# Reading a nanobody interface with an archaeal PTS EIIB protein

The target is an archaeal PTS EIIB type-2 domain-containing protein: MTYSYILGRELKVLTVCGVGQGSSLIMKMFVDDVFKELGIPAKVEPTEILTAKAGGADIIVCSIIHEPELKGSAKIIVGLKSLVDKKEMREKITKALLDAGWIEKK

The starting binder is a nanobody: EVQLVESGGGLVQPGRSLTLSCAASGSISESDVFGWYRQAPGKQRELVAAIQDEEIQYADSVKGRFTISRDNAKNSIYLQMNSLRPEDTALYYCARIRSSDLDKTYWGQGTQVTVSS

Predicted structure:
Amino acid sequence: MTYSYILGRELKVLTVCGVGQGSSLIMKMFVDDVFKELGIPAKVEPTEILTAKAGGADIIVCSIIHEPELKGSAKIIVGLKSLVDKKEMREKITKALLDAGWIEKK
Amino acid sequence: EVQLVESGGGLVQPGRSLTLSCAASGSISESDVFGWYRQAPGKQRELVAAIQDEEIQYADSVKGRFTISRDNAKNSIYLQMNSLRPEDTALYYCARIRSSDLDKTYWGQGTQVTVSS
Repeated sequence: MTYSYILGRELKVLTVCGVGQGSSLIMKMFVDDVFKELGIPAKVEPTEILTAKAGGADIIVCSIIHEPELKGSAKIIVGLKSLVDKKEMREKITKALLDAGWIEKK
Repeated sequence: EVQLVESGGGLVQPGRSLTLSCAASGSISESDVFGWYRQAPGKQRELVAAIQDEEIQYADSVKGRFTISRDNAKNSIYLQMNSLRPEDTALYYCARIRSSDLDKTYWGQGTQVTVSS
């Protein structure tokens, strides 16, 4: 416990890797777990780069090599160096949420 | 070049155990992601377990029953499946994702696990 979620609504989160289904499913599993641990309602779905660029998501979590390409496709873009490093995920996602004002320290 | 061969599937009764093996061609790296996936008839493929370096994660439906492990000396990844249920019936796939190219997934051909009386 350390943060209050300000928006109150379910976040739409996309996980994006290249064309392989395996990577985005792994990201989905770990990102799902991070949002559960944070206590923030989120619908996490794997998708492709082109679909993510069409917009509509609150957050995009991607492999770091795609971060520049996805800039502007959601309000928050989080690039990860590892698909399974929950510490990296939690730190980067928490910082992005704080910077956006979507969570606050209690 | 990357070839994955699964083995260890079979027909077992509920409550029994199986160990699935995945042999990789060439040496494996701890920085690569290895995952076990499964697909039941008429359903989407789902991730069961993943391992990279010291990080391991499981699907909620298998936590406490399944264990993924890696043996670098044998270039192999394993899935120990305990307390099997009929709902675990599926074609099980090993997958490798190289740390140098997270966009590519290398799939094995799959091994069938059937849990039935």

Residues are numbered sequentially along each chain, not by an antibody scheme. Every structure and binding outcome here comes from computation rather than experiment.

The target site includes a helical stretch carrying Gly22, Ser23, Leu25, Ile26, Met29, Phe30, Asp33 and Lys36. Around it lie the Gly18 loop, Ser63, His66 and a loop bearing Ser82, Leu83 and Val84. The nanobody meets this surface with its framework and all three variable loops, CDR1 to CDR3. Each mutant is made from, and compared with, the baseline, meaning the best design so far.

## 1. Gln52Glu

Gln52, in CDR2, hydrogen-bonds to target Ser82 and rests against Val84. Under Gln52Glu, predicted affinity moves downward. The mutant cannot be placed reliably on the target. Glutamate keeps the shape but trades a hydrogen-bond donor for a negative charge, which may suit this loop poorly.

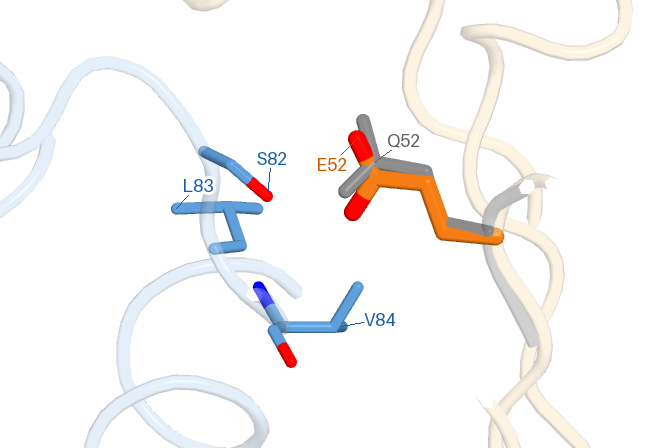
Gln52Glu laid onto the baseline pose, with the old side chain gray, the new one orange, and target Ser82, Leu83 and Val84 blue. In every panel, a dashed line is a polar contact in that particular model; the text goes by what most predictions agree on, which may be fewer bonds.

## 2. Ile56Lys

Ile56, in CDR2, has no consistent contact with the target. The takeaway for Ile56Lys is that predicted binding holds steady, and the baseline stays. Lysine finds no partner either, which probably explains the tolerance, although binder Tyr37 and Asp103 lose contacts with target Ile26 and Gly20, respectively.

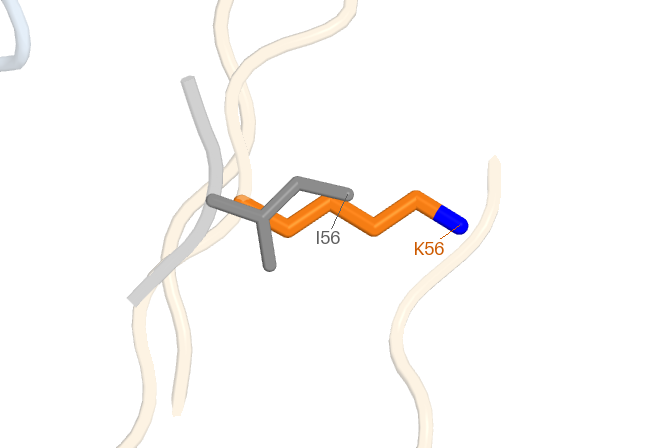
Ile56Lys, with no target residue near enough to draw.

## 3. Ile97Val

Ile97, in CDR3, lies against target Gly22, Ser23 and Leu83. Of the baseline and Ile97Val, the better predicted binder is the mutant, which becomes the baseline.

Valine, one carbon smaller, keeps only Leu83. Binder Val33 now reaches target Val84, binder Gln57 reaches Asp33, and binder Asp103 hydrogen-bonds to Ser63, while some contacts disappear, including hydrogen bonds to the target backbone at Gly20 and Gly22. Less bulk may let the surrounding surfaces settle together.

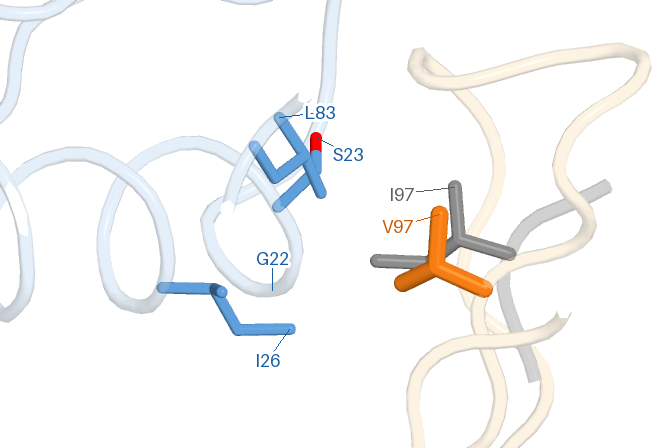
Ile97Val beside target Gly22, Ser23, Ile26 and Leu83.

## 4. Thr105Leu

Thr105, in CDR3, touches target Gly22 and now hydrogen-bonds to the Ser23 backbone. In mutant Thr105Leu, modelled binding is diminished. Leucine touches both residues but has no hydroxyl to make that bond. Its bulk may also disturb binder Asp103 and Trp107, which both lose contacts.

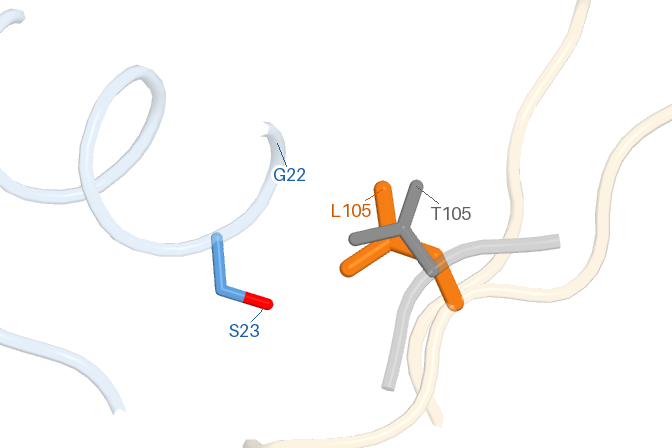
Thr105Leu beside target Gly22 and Ser23.

## 5. Val33Leu

Val33, in CDR1, sits against target Ile26 and Val84. The Val33Leu mutant is predicted to engage the target far less strongly than the baseline. No dependable arrangement of the complex emerges. Both side chains are hydrophobic, so the likely problem is fitting leucine's longer shape into the same space.

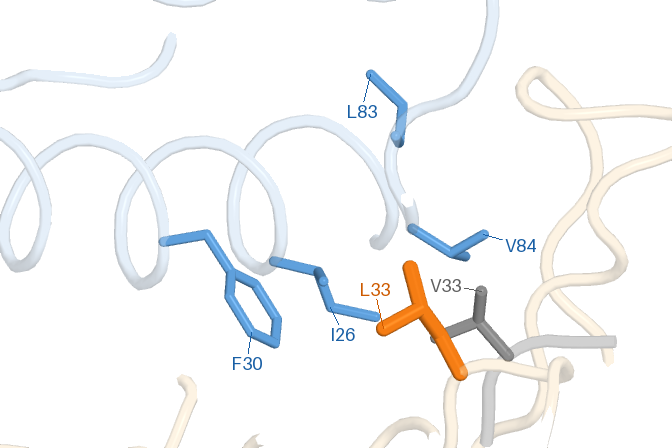
Val33Leu among target Ile26, Phe30, Leu83 and Val84.

## 6. Asp103Asn

Asp103, in CDR3, hydrogen-bonds to target Ser63, His66 and the Gly18 backbone. Under Asp103Asn, computed affinity falls.

Asparagine bonds to the target Val19 backbone instead, and binder Val97 loses Leu83. A new salt bridge from binder Lys63 to target Asp33 does not compensate. This polar cluster seems to prefer a carboxylate, whose oxygens both accept hydrogen bonds.

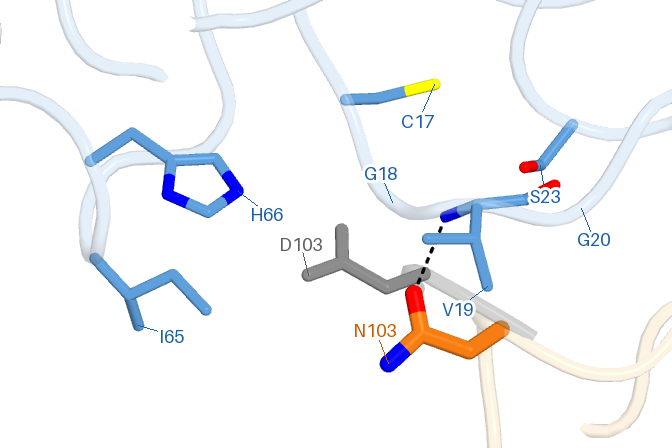
Asp103Asn with target Gly18, Val19, His66 and their neighbors.

## 7. Glu55Asn

Glu55, in CDR2, leans on target Val84. For Glu55Asn, the takeaway is that predicted binding improves, and the replacement is carried forward. Asparagine keeps the same contact, so packing alone does not explain the gain. Glu55 lies near target Asp85 in the starting design, making relief of charge repulsion plausible.

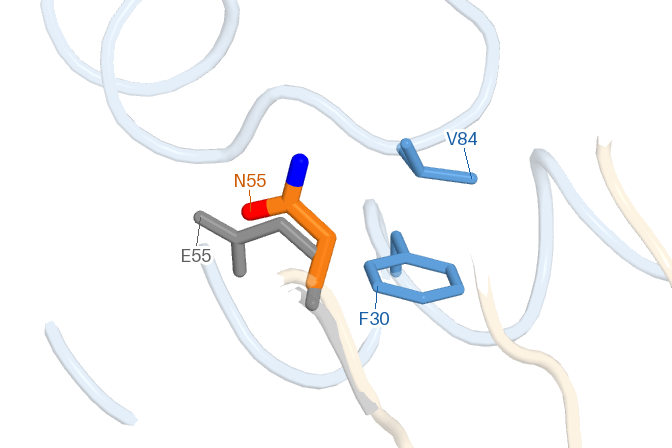
Glu55Asn beside target Phe30 and Val84.

## 8. Val97Glu

Binder Val97 now contacts target Ser23 and Leu83. Between the baseline and Val97Glu, the better predicted binder is by far the baseline. The mutant's position on the target is uncertain. Burying a carboxylate beside Leu83 would probably strip away its water without supplying a partner for the charge.

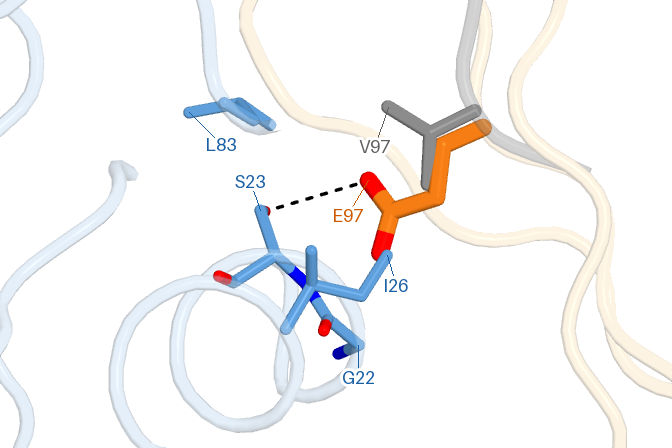
Val97Glu among target Gly22, Ser23, Ile26 and Leu83.

## 9. Leu102Asp

Leu102, in CDR3, touches target Leu83 and hydrogen-bonds through its backbone to Ser23. In mutant Leu102Asp, predicted binding is preserved, and the baseline keeps leucine.

Aspartate only grazes target Gly18, Val19, Ile65 and His66. However, binder Asp103 gives up its His66 bond and takes over the Ser23 and Leu83 contacts, while binder Lys104 reaches Val19. The loop appears to compensate by shifting.

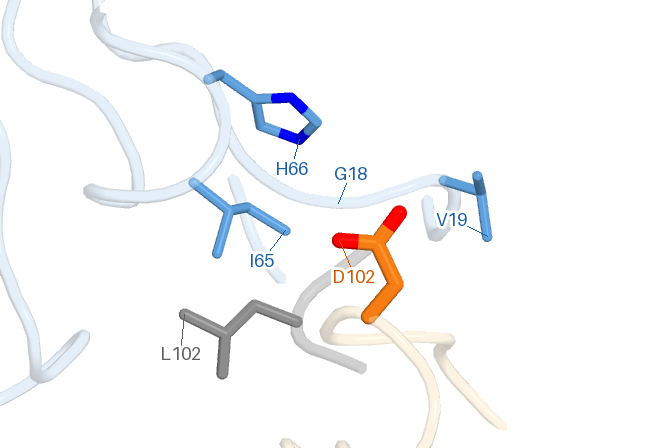
Leu102Asp near target Gly18, Val19, Ile65 and His66, with the baseline laid onto the mutant's pose.

## 10. Thr105His

Binder Thr105 still touches target Gly22 and bonds to the Ser23 backbone. The Thr105His mutant is expected to engage the target far less strongly than the baseline.

Histidine makes no lasting contact. Although binder Val97 gains target Ile26, CDR3 loses further hydrogen bonds to Ser23 and His66. As with leucine, a larger residue here seems to unsettle the loop.

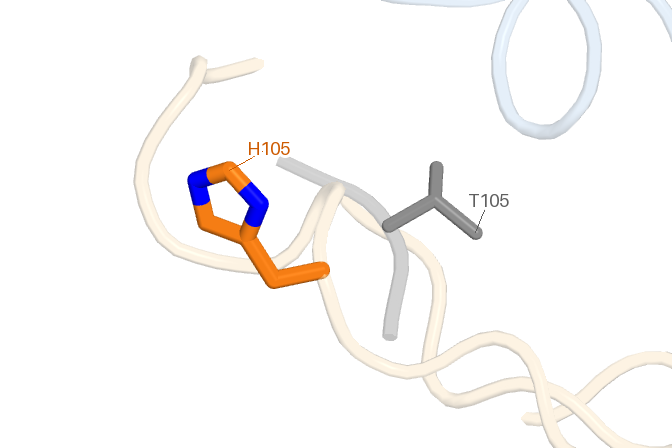
Thr105His, with the baseline laid onto the mutant's pose and no target residue near enough to draw.

## 11. Gln57Gly

Gln57, in CDR2, lies across target Met29, Phe30 and Asp33, hydrogen-bonding to the last. Under Gln57Gly, predicted affinity moves upward, making this the baseline.

Glycine merely brushes Met29 and Phe30, so no new contact accounts for the gain. Removing the side chain may ease crowding against the helix or let the CDR2 backbone adjust.

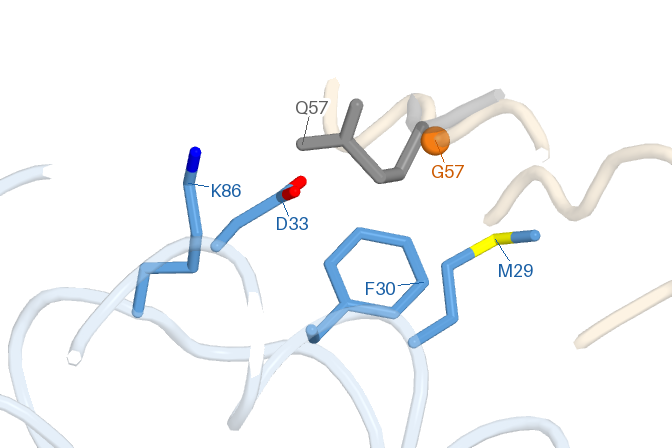
Gln57Gly beside target Met29, Phe30, Asp33 and Lys86.

## 12. Gly57Leu

Binder Gly57 has only faint contact with target Met29 and Phe30. The takeaway for Gly57Leu is that modelled binding deteriorates sharply. The complex has no well-defined arrangement. Leucine matches those hydrophobic neighbors chemically, but there is probably too little room for it.

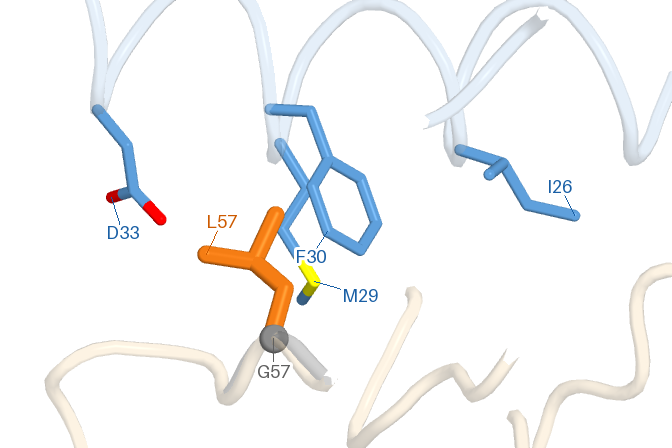
Gly57Leu laid onto the baseline pose, with target Ile26, Met29, Phe30 and Asp33.

## 13. Leu102Ala

Binder Leu102 now touches target Ser63 and Leu83, with its backbone bonded to Ser23. Of the baseline and Leu102Ala, the better predicted binder is the baseline.

Alanine just skims target Gly18, and binder Asp103 loses His66, although binder Lys63 pairs with target Asp33. Unlike in Leu102Asp, no neighbor takes over leucine's contacts, which may explain the difference.

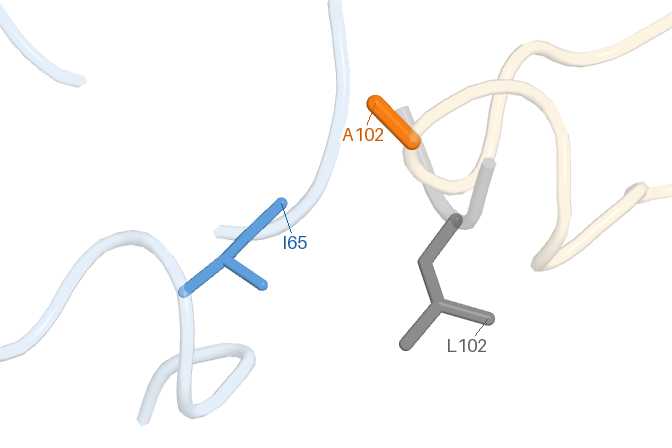
Leu102Ala near target Ile65, with the baseline laid onto the mutant's pose.

## 14. Asp103Pro

In this baseline, binder Asp103 touches and hydrogen-bonds to target His66. In mutant Asp103Pro, computed binding is diminished.

Proline meets target Val19 instead, and binder Leu102 loses Ser23 and Leu83. The ring probably restricts the loop as well as removing the carboxylate. Once again, binder Lys63 gains a salt bridge to target Asp33 without offsetting the loss.

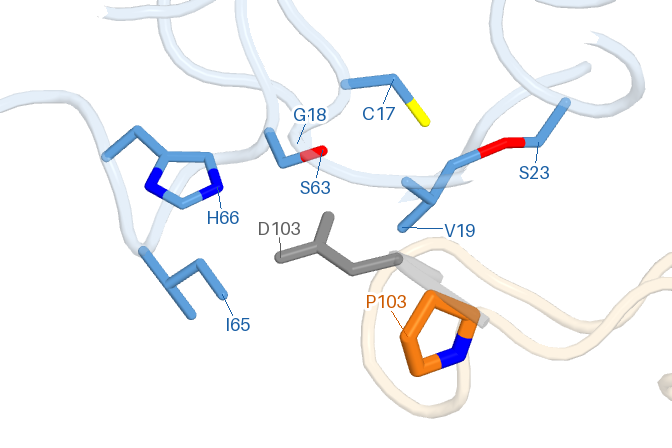
Asp103Pro with target Val19, Ser23, Ser63, His66 and their neighbors.

## 15. Ala50Glu

Ala50, in CDR2, nestles against target Ile26 and Phe30. The Ala50Glu mutant is predicted to engage the target much more weakly than the baseline. With no trustworthy placement to inspect, the likely explanation is that a long, charged side chain cannot fit where a methyl group meets a hydrophobic surface.

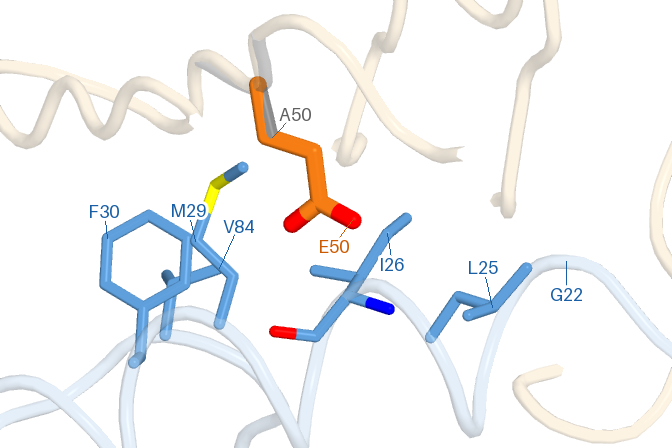
Ala50Glu laid onto the baseline pose, with target Ile26, Phe30 and surrounding residues.

## 16. Ile56Thr

Binder Ile56 now lightly brushes target Phe30. Under Ile56Thr, expected affinity drops. Threonine brushes Phe30 too, but binder Asn55 loses target Val84. Since lysine is tolerated here in the starting design, this suggests an indirect effect on the present loop more than a need for hydrophobicity.

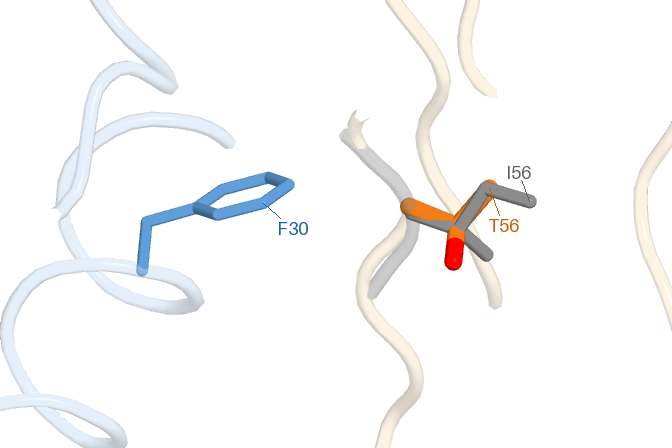
Ile56Thr beside target Phe30.

## 17. Gly57Lys

Binder Gly57 scarcely reaches target Met29 and Phe30. For Gly57Lys, the takeaway is that predicted binding deteriorates greatly.

Lysine contacts both residues and forms a salt bridge with target Asp33, yet binder Ala50 loses Phe30. Taken with glutamine and leucine, this suggests that a long side chain here props the surfaces apart, even when its own contacts look attractive.

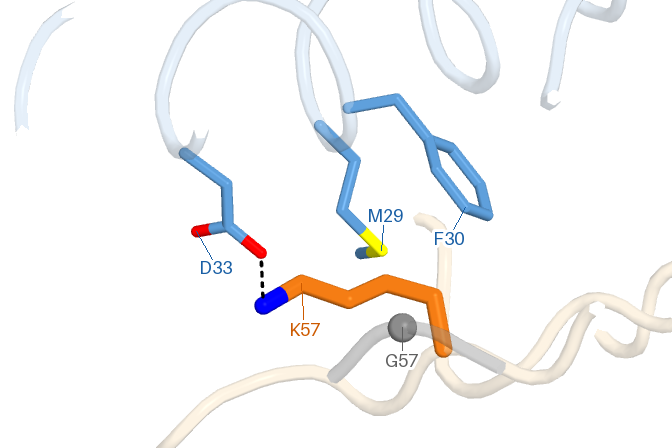
Gly57Lys beside target Met29, Phe30 and Asp33.

## 18. Tyr58Ala

Tyr58, in CDR2, makes only glancing contact with target Met29. Between the baseline and Tyr58Ala, the prediction favors the baseline. Alanine keeps that faint touch, so the contacts offer no explanation. The aromatic ring may support the binder's own structure.

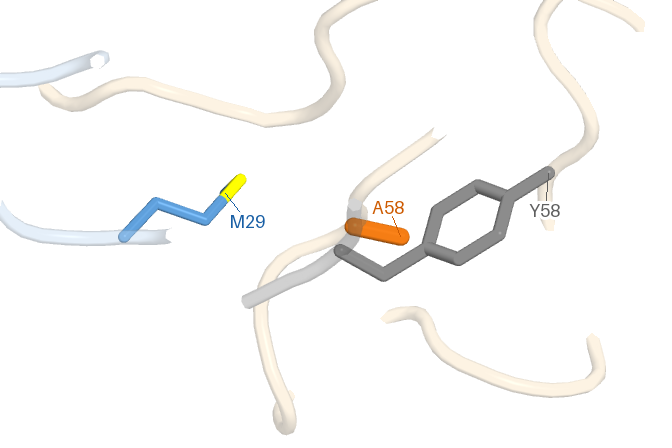
Tyr58Ala beside target Met29.

## 19. Val97Leu

Binder Val97 rests against target Leu83. In mutant Val97Leu, predicted binding is diminished.

Leucine contacts target Ser23 and Ile26 instead. Binder Lys63 pairs with target Asp33, while binder Asp60 approaches the like-charged target Asp32. As with isoleucine, the extra carbon seems to alter how the binder sits.

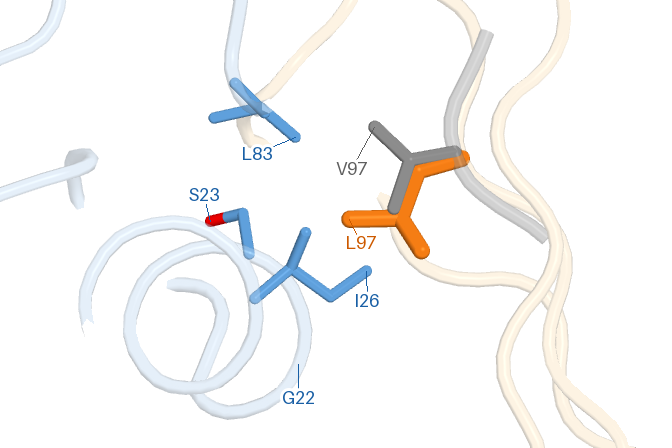
Val97Leu among target Gly22, Ser23, Ile26 and Leu83.

## What this target wants from a binder

The best design carries Glu55Asn/Gln57Gly/Ile97Val and is predicted to bind far better than the start: EVQLVESGGGLVQPGRSLTLSCAASGSISESDVFGWYRQAPGKQRELVAAIQDENIGYADSVKGRFTISRDNAKNSIYLQMNSLRPEDTALYYCARVRSSDLDKTYWGQGTQVTVSS

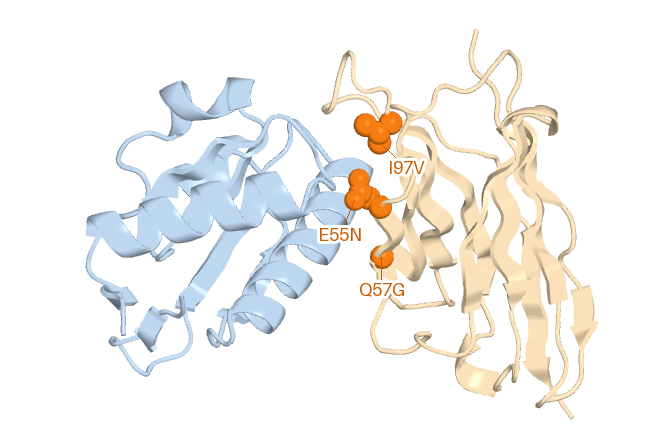
The final complex, with the target pale blue, the binder pale orange and the Glu55Asn/Gln57Gly/Ile97Val replacements as orange spheres.

The predictions favor compact hydrophobic residues at the center: binder Val33, Ala50 and Val97 cover target Ile26, Phe30, Leu83 and Val84. In CDR2 they favor glycine at 57 and neutral amides over glutamate at 52 and 55, with Ile56 and Tyr58 retained despite their faint contacts.

In CDR3 they favor the small Thr105 against target Gly22 and the Asp103 carboxylate at target His66. Binder Leu102 supplies the Ser23 backbone bond and Leu83 contact, with aspartate tolerated there but alanine disfavored.

The framework completes the modelled interface, although no mutant tests it. Binder Tyr37, Leu47 and Trp107 cover the target helix from Gly22 to Met29, and binder Asp60 forms a salt bridge with target Lys36.

The predictions argue against extra bulk at binder positions 33, 57, 97 and 105, and against glutamate at 50 or 97. On this surface, they favor a close fit over an added salt bridge to target Asp33.